# Antibody swaps against a MarR-type helix-turn-helix protein

The starting design was an antibody Fv modelled against an HTH MarR-type domain-containing protein from the Terrabacteria group. All structures and binding outcomes here were computed, and none was measured.

Target sequence, possibly a single domain: MERNLSLNLHVLTARLDRAADRILRTEHNVSYSRFVALTMVGELGASTQRTLAEYLGVTEPSVSRMTAVLASDGLLDVQPDPVGGNRRRLSLTDEGKRLVATIQQSLEDRLAGLVARSGVPYDEYAEHTARLLSTFDRLEQEAGR

Starting design: VH: EVQLVESGGGLIQPGGSLRLSCVVSGFSIGWKLMSWIRQAPGKGLEWVSVIVVLNKTFYADSVKGRFTISRDSSQNTLYLQMNSLRAEDTAVYYCARGQKILSAWGQGTLVTVSS VL: DIQMTQSPSPLSASVGDRVTITCQASQDISLNLNWYQQKPGKAPKLLIHDASKLQAGVPSRFSGSGSGTDFTFTISSLQPEDIATYYCQQGYTAPVTFGGGTKVEIK

Folding the sequences together gives this model.
Amino acid sequence: MERNLSLNLHVLTARLDRAADRILRTEHNVSYSRFVALTMVGELGASTQRTLAEYLGVTEPSVSRMTAVLASDGLLDVQPDPVGGNRRRLSLTDEGKRLVATIQQSLEDRLAGLVARSGVPYDEYAEHTARLLSTFDRLEQEAGR
Amino acid sequence: EVQLVESGGGLIQPGGSLRLSCVVSGFSIGWKLMSWIRQAPGKGLEWVSVIVVLNKTFYADSVKGRFTISRDSSQNTLYLQMNSLRAEDTAVYYCARGQKILSAWGQGTLVTVSS
Amino acid sequence: DIQMTQSPSPLSASVGDRVTITCQASQDISLNLNWYQQKPGKAPKLLIHDASKLQAGVPSRFSGSGSGTDFTFTISSLQPEDIATYYCQQGYTAPVTFGGGTKVEIK
Repeated sequence: MERNLSLNLHVLTARLDRAADRILRTEHNVSYSRFVALTMVGELGASTQRTLAEYLGVTEPSVSRMTAVLASDGLLDVQPDPVGGNRRRLSLTDEGKRLVATIQQSLEDRLAGLVARSGVPYDEYAEHTARLLSTFDRLEQEAGR
Repeated sequence: EVQLVESGGGLIQPGGSLRLSCVVSGFSIGWKLMSWIRQAPGKGLEWVSVIVVLNKTFYADSVKGRFTISRDSSQNTLYLQMNSLRAEDTAVYYCARGQKILSAWGQGTLVTVSS
Repeated sequence: DIQMTQSPSPLSASVGDRVTITCQASQDISLNLNWYQQKPGKAPKLLIHDASKLQAGVPSRFSGSGSGTDFTFTISSLQPEDIATYYCQQGYTAPVTFGGGTKVEIK
């Protein structure tokens, strides 16, 4: 058993991401990154591609490509902003909302299942990871001052 | 029947720390945008912080570096860790669902920072 | 940051009056304007989102209009339970910002 915490966290995270992406592509015909984008659109409401890119931390061309595909698949609605100015409003279709909710539940259930099968105490592990993330966020804020 | 219930407010001296909690029922917060809003006594509303998808966080300039938003989806609870508190942080602190549109609010918890 | 200016503040009116509150943004925010009601000692409550869309359960005497920089909130017939402070809030860009509030009183 390898006890290198840094290595194990990187490997675990990468494996979780690949597993989630495989599940989503197989069962729902959507990539993990596109699922995250749909989730963000649902939570931001009517917003622009630039705003979506900002919150996702990706480039505007990447968002433009993503939203075009998602609209073509009937998951995203793209409409001209009624005030104009070449802005577009992004919102989820009813099917997009349903898909996001289904995937969120599935991913939550699968992670809970993994933790249960491992014997890792869920509450302690969740607390420790949250504390590390909170510390990381604090250090980044301090560096950016 | 959405409910948001804040706790952890109180009286603290300048330079002190407090941790606010917001227990949520009626929806899962794990994938939601969740915000803290504050209101100084007799004053208007001021956005403080938001946590978004994948736990990315954003802060008002007035609190950046001193406050940390976080959540525990297994307990459906939102947190605000407030450090290096100042008199101007005195306010009722509300948790709310959303960012662009603040669709559900808790009743608030009072934080008083004074000598 | 986008500055939000509300007027009038305060406002006194009689039961049954039409009440109008205006909100002006320092830049074009399209339709990204929300209205909240806050009764004394209570949390704000969302009444209207995206300039004119009424939240479920909100009485039809409340309405909103406008776009760009100029927005209007109207109570068509003021009721005693409408005594509150009303806030506009832009959701166009971070940080989201609020107007200074309009306290509505019965004279």

The prefixes H: and L: mark the binder's heavy and light chains, and unprefixed residues belong to the target. Numbering runs sequentially along each chain.

The heavy chain lay across the target's helices. H:Trp31 rested against Phe35, Thr39 and Gln104, H:Leu33 met Glu43 and Leu44, and H:Arg97 formed a salt bridge with Glu43. The light chain held a target loop through Asp81, Pro82, Val83 and Arg87. Each mutant was built on, and compared with, the best design so far, called the working design.

## 1. H:Leu33Arg

With H:Leu33Arg in place, predicted binding fell sharply. The CDR-H1 leucine had nestled against Glu43 and Leu44, with its backbone hydrogen-bonded to Glu43. The mutant could not be placed reliably, so its contacts were unknown. A long, charged side chain probably suited this partly hydrophobic site poorly, despite the nearby glutamate.

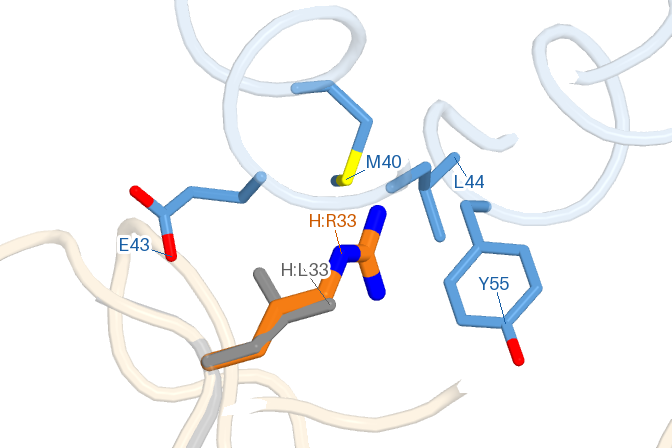
H:Leu33Arg overlaid on the earlier pose, with the old side chain gray, the new one orange, and target Met40, Glu43, Leu44 and Tyr55 blue. Each close-up shows one of several predicted models, with close polar atoms joined by dashes; only those that persist from model to model count as bonds in the text.

## 2. H:Leu33Phe + H:Gln99Val + L:Val96Ile

In silico, this triple mutant's affinity improved over the working design, and all three swaps were kept. H:Phe33 preserved the leucine's contacts and also reached Met40 and Tyr55, while H:Val52 lost Met40. In CDR-H3, H:Val99 only grazed Leu44 and Tyr55, much as the glutamine had grazed Tyr55. Neither residue at L:96 made lasting contact. Fuller hydrophobic packing by the ring was a plausible cause, though that swap was not tested alone.

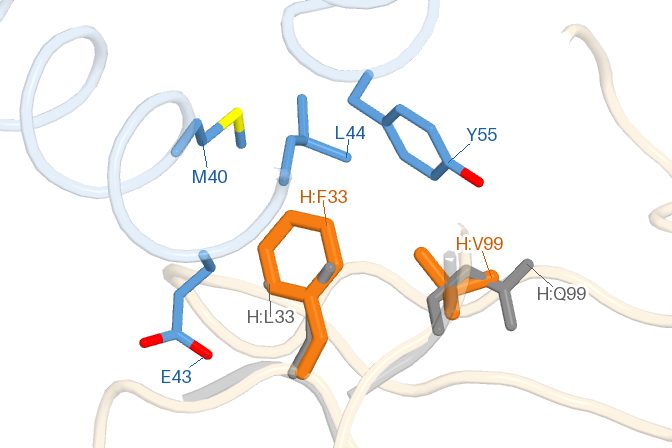
H:Leu33Phe and H:Gln99Val beside target Met40, Glu43, Leu44 and Tyr55.

## 3. H:Lys100Gly + L:Pro95Arg

These swaps moved predicted binding up, and both joined the working design. The CDR-H3 lysine had hydrogen-bonded to the Ala46 backbone but sat close to the positive Arg89, whereas glycine made no stable contact. In CDR-L3, L:Arg95 brushed Glu54 where proline had held nothing. Elsewhere, H:Val99 settled against Tyr55, L:Leu31 against Arg89 and L:Tyr92 against Thr48, while L:Ser30 left Val83. Relief of charge repulsion may have helped, but the swaps' effects could not be separated.

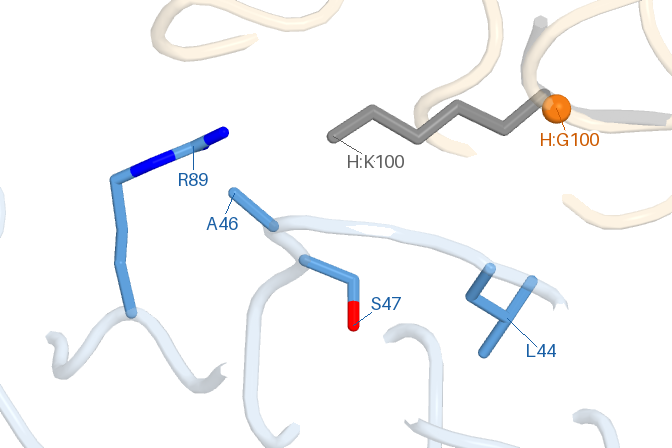
H:Lys100Gly with target Leu44, Ala46, Ser47 and Arg89.

## 4. H:Thr57Trp + L:Leu31Ile

For this mutant, computed affinity declined. The CDR-H2 threonine had lightly touched Asp137, and tryptophan found no lasting partner. In CDR-L1, isoleucine lay against Pro82 and Arg89 as leucine had. The cost may have been indirect, since L:Asp50 lost its salt bridge to Arg89 and H:Phe67 its backbone hydrogen bond to Gln141.

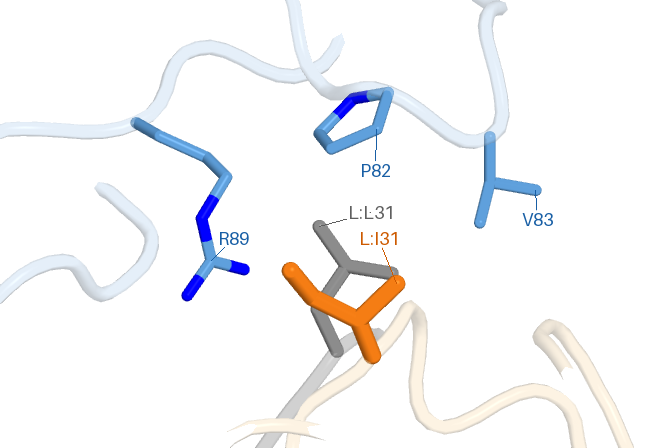
L:Leu31Ile with target Pro82, Val83 and Arg89.

## 5. H:Phe33Tyr

The H:Phe33Tyr mutant was predicted to lose a great deal of affinity. Phenylalanine had fitted among Met40, Glu43, Leu44 and Tyr55, but tyrosine yielded no trustworthy pose. The only difference was a hydroxyl, which suggested a site too tight or too nonpolar to accept it.

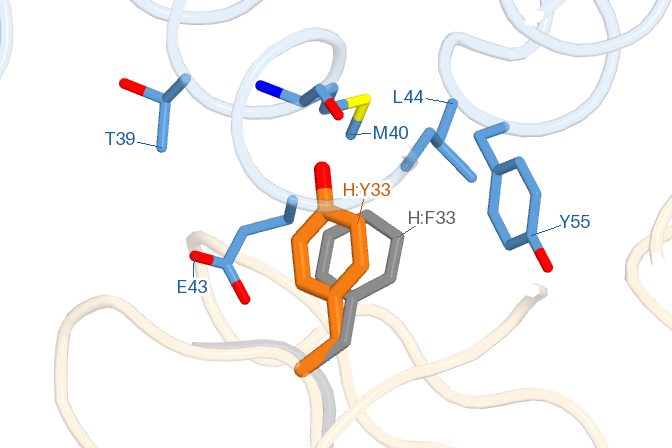
H:Phe33Tyr overlaid on the earlier pose, with target Thr39, Met40, Glu43, Leu44 and Tyr55.

## 6. L:Ser30Thr + L:Asn32Gly

When modelled, this mutant bound more weakly than the working design. In CDR-L1, the serine had hydrogen-bonded to Asp81 and Arg89, and the asparagine to Arg89. Threonine merely leaned on Asp81 and Arg87, and glycine held nothing. L:Tyr92 also lost Thr48, L:Ala94 lost Glu54, and L:Lys53 came near the like-charged Arg89. The missing hydrogen bonds probably contributed.

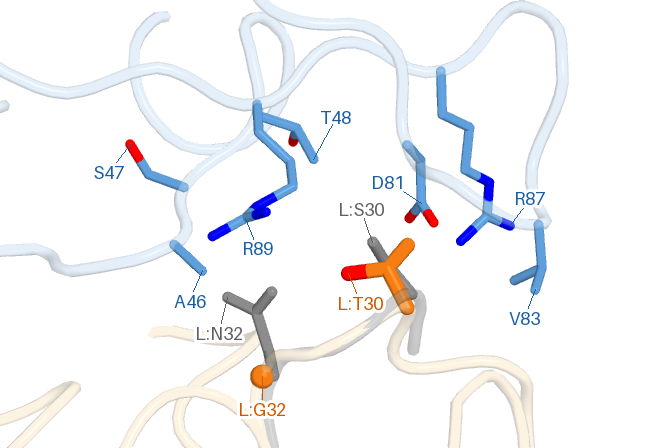
L:Ser30Thr and L:Asn32Gly near target Ser47, Asp81, Arg87 and Arg89.

## 7. L:Asn32Glu

With L:Asn32Glu in place, predicted binding stayed about level, and the swap was not kept. Glutamate turned the hydrogen bond with Arg89 into a salt bridge and rested against Ser47, while H:Ser70 gained a hydrogen bond to Ser134. The cost of stripping water from the carboxylate may have offset the new attraction.

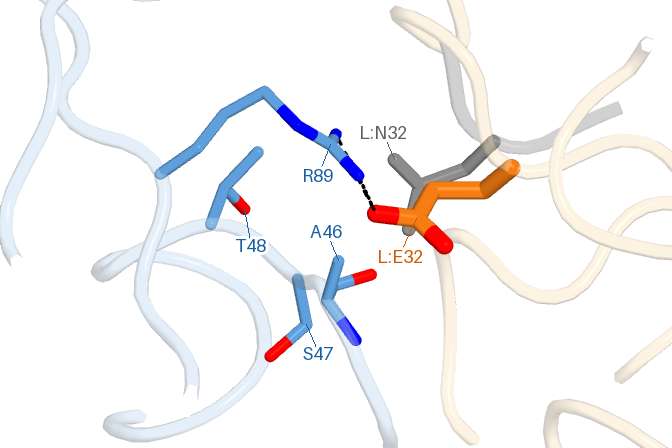
L:Asn32Glu with target Ala46, Ser47, Thr48 and Arg89.

## 8. L:Ser30Gln

In silico, the L:Ser30Gln mutant's affinity declined relative to the working design. Glutamine kept the hydrogen bond to Asp81 and lay against Arg87, but both this position and L:Asn32 lost their bonds to Arg89. The longer side chain seemed unable to reproduce serine's bridging geometry.

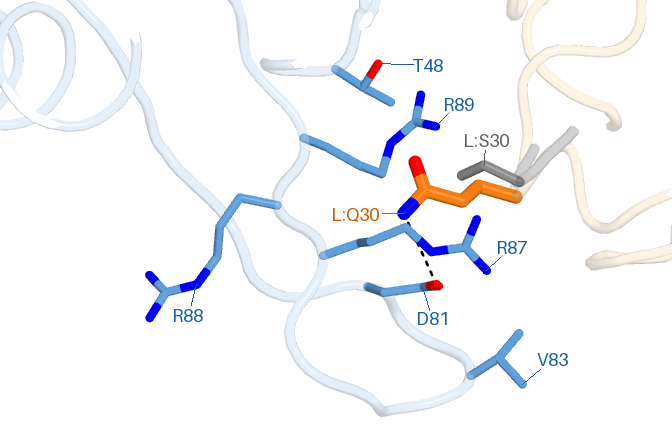
L:Ser30Gln near target Asp81, Val83, Arg87 and Arg89.

## 9. H:Ile101Arg

H:Ile101Arg sent predicted binding up and was carried forward. The CDR-H3 isoleucine had only skimmed Leu44, and arginine likewise skimmed Leu44, Gly45 and Ala46. Elsewhere, L:Asn32 gained a hydrogen bond to Ser47. A polar side chain may have suited this edge position, but the contacts did not clearly explain the gain.

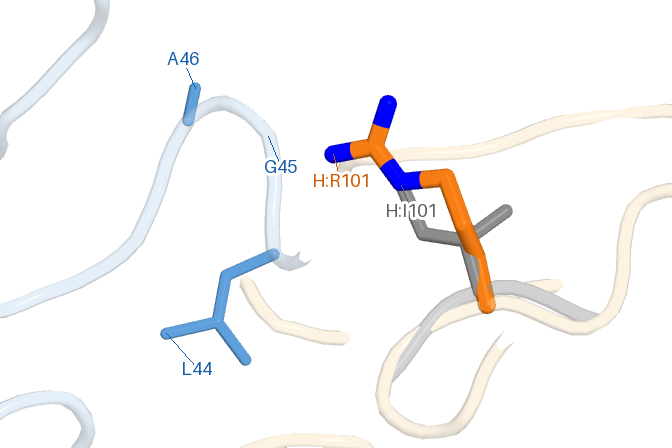
H:Ile101Arg beside target Leu44, Gly45 and Ala46.

## 10. H:Trp31Phe + H:Lys56His + H:Phe58Pro

For this triple mutant, computed affinity dropped steeply. In CDR-H1, phenylalanine still met Phe35, Gln104 and Leu107 but, lacking the indole NH, lost the hydrogen bond to Glu108. In CDR-H2, histidine gave up lysine's bond to the Tyr55 backbone, and proline gave up phenylalanine's packing against Tyr55. H:Thr57 and H:Tyr59 also released Asp137, and H:Lys32 left Glu43. Proline may have distorted CDR-H2, though no single swap could be blamed.

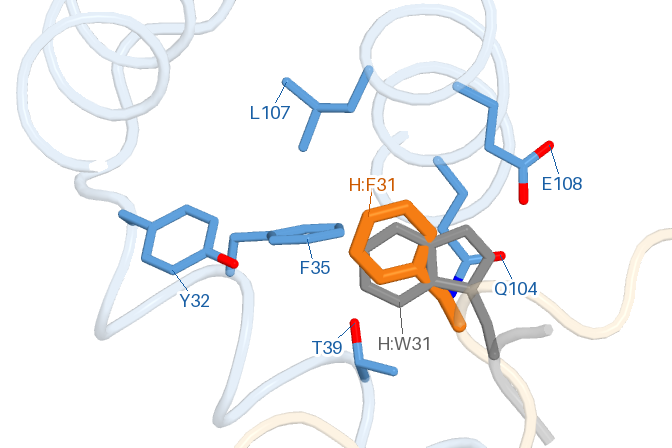
H:Trp31Phe among target Phe35, Gln104, Leu107 and Glu108.

## 11. L:Asp50Pro

The L:Asp50Pro mutant was predicted to keep roughly the affinity of the working design, which stayed unchanged. This CDR-L2 position traded its salt bridge with Arg89 for packing against Ala46, and H:Arg101 gained a hydrogen bond to the Gly42 backbone. The salt bridge was apparently either minor or compensated.

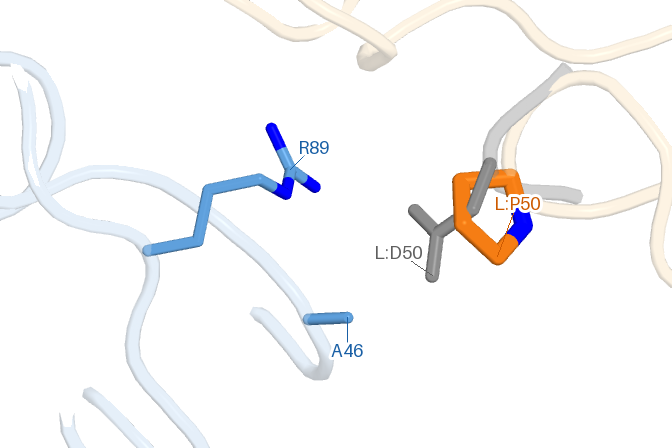
L:Asp50Pro with target Ala46 and Arg89.

## 12. H:Leu54Met

When modelled, H:Leu54Met bound about as strongly as the working design and was not adopted. The CDR-H2 methionine kept leucine's contact with Val36 and extended to Tyr32. H:Thr57 and H:Tyr59 lost their hydrogen bonds to Asp137, perhaps cancelling any benefit.

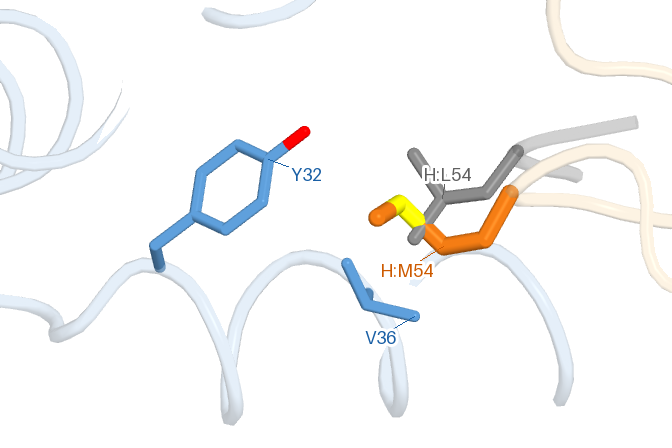
H:Leu54Met beside target Tyr32 and Val36.

## 13. L:Tyr92Ser

With L:Tyr92Ser in place, predicted binding fell. The CDR-L3 tyrosine had lain against Thr48 and Arg50 and hydrogen-bonded to Arg87. Serine, presumably too short to span these partners, retained only the backbone bond to Thr51. L:Asn32 also lost its bond to Ser47, and L:Ala94 its packing against Glu54.

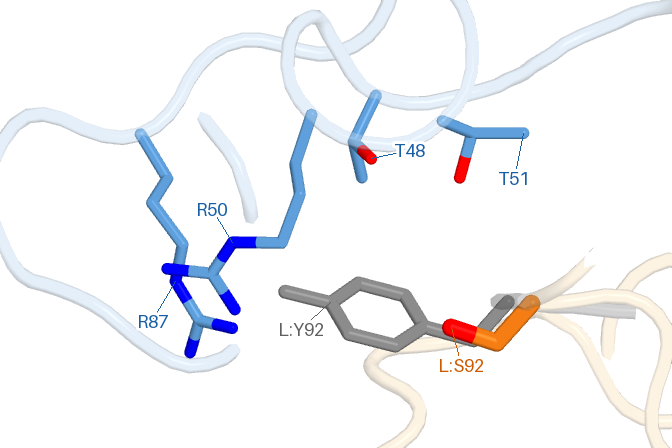
L:Tyr92Ser with target Thr48, Arg50, Thr51 and Arg87.

## 14. H:Phe33Ile + H:Lys56Asp + L:Asp50Ala

In silico, this mutant's affinity sank far below that of the working design. Isoleucine held Glu43 and Leu44 but missed Met40 and Tyr55. Aspartate lost lysine's hydrogen bond to the Tyr55 backbone, and alanine removed the salt bridge to Arg89. Heavy-chain bonds to Glu108 and Asp137 disappeared too. Since mutant 11 had tolerated losing that salt bridge, the heavy-chain swaps seemed likelier causes, though neither was isolated.

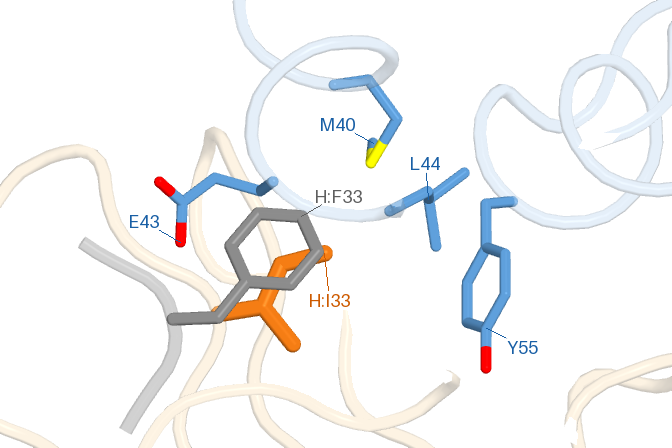
H:Phe33Ile among target Met40, Glu43, Leu44 and Tyr55.

## 15. H:Lys32Arg

H:Lys32Arg left predicted binding essentially flat and was not retained. The CDR-H1 arginine lay against Glu43 as lysine had and added a salt bridge, while new contacts arose elsewhere with Arg50, Ser134 and Gln141. Glu43 was already paired with H:Arg97, so another positive partner may have added little.

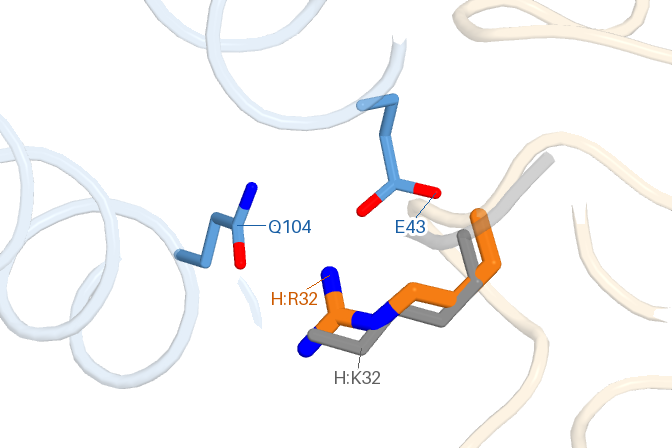
H:Lys32Arg with target Glu43 and Gln104.

## 16. L:Ser30Gly

For the L:Ser30Gly mutant, computed affinity declined. Without the hydroxyl, the bonds to Asp81 and Arg89 vanished, leaving faint contact with Asp81 and Arg87. L:Asn32 lost Ser47, and L:Tyr92 lost Thr48 and Arg87. New packing of L:Leu31 and L:Ser67 against Val83 apparently did not compensate.

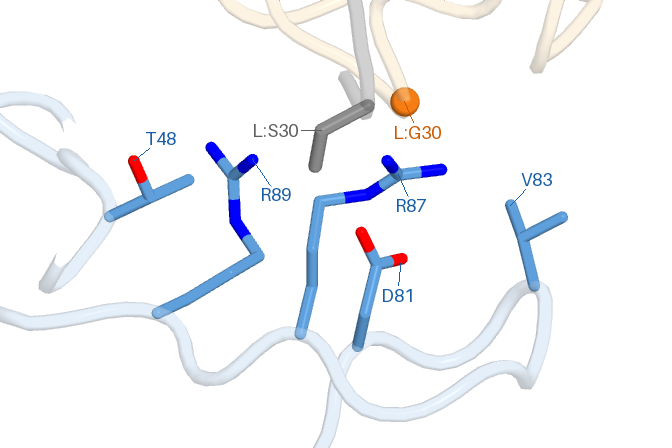
L:Ser30Gly near target Thr48, Asp81, Val83, Arg87 and Arg89.

## The final design

The best design was mutant 9, predicted to bind far better than the start. It carried H:Leu33Phe + H:Gln99Val + H:Lys100Gly + H:Ile101Arg + L:Pro95Arg + L:Val96Ile.

Final sequence: VH: EVQLVESGGGLIQPGGSLRLSCVVSGFSIGWKFMSWIRQAPGKGLEWVSVIVVLNKTFYADSVKGRFTISRDSSQNTLYLQMNSLRAEDTAVYYCARGVGRLSAWGQGTLVTVSS VL: DIQMTQSPSPLSASVGDRVTITCQASQDISLNLNWYQQKPGKAPKLLIHDASKLQAGVPSRFSGSGSGTDFTFTISSLQPEDIATYYCQQGYTARITFGGGTKVEIK

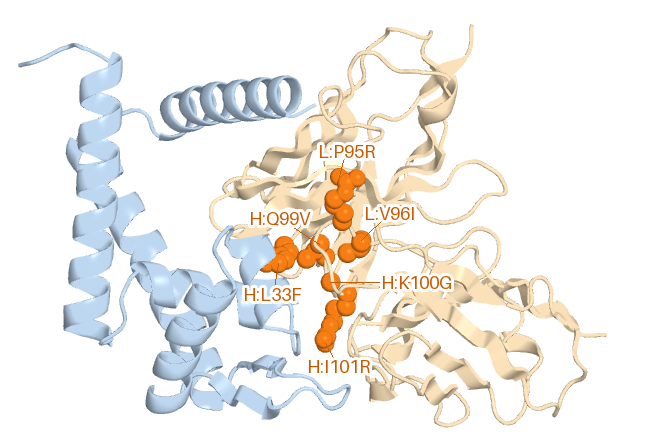
The final complex, with the target pale blue, the binder pale orange and side chains that differ from the start as orange spheres.

## What this target wants from a binder

On the helices, the predictions favored aromatic packing, with phenylalanine at H:33 among Met40, Glu43, Leu44 and Tyr55. Arginine and tyrosine there were strongly disfavored. They also favored keeping H:Trp31 between Phe35 and Glu108, and H:Lys56 and H:Phe58 on Tyr55, although these were only changed in combination.

Around Asp81, Arg87 and Arg89, the predictions favored well-placed hydrogen bonds, from a small serine at L:30 and a long-reaching tyrosine at L:92. Either asparagine or glutamate served at L:32. In CDR-H3, arginine was preferred to isoleucine at H:101 and, less certainly, glycine to a lysine facing Arg89 at H:100.

Extra salt bridges brought no predicted gain. The changes to avoid were those that put charge or a hydroxyl into the H:33 site, loosened the hold on Tyr55, or broke the light chain's hydrogen-bond network.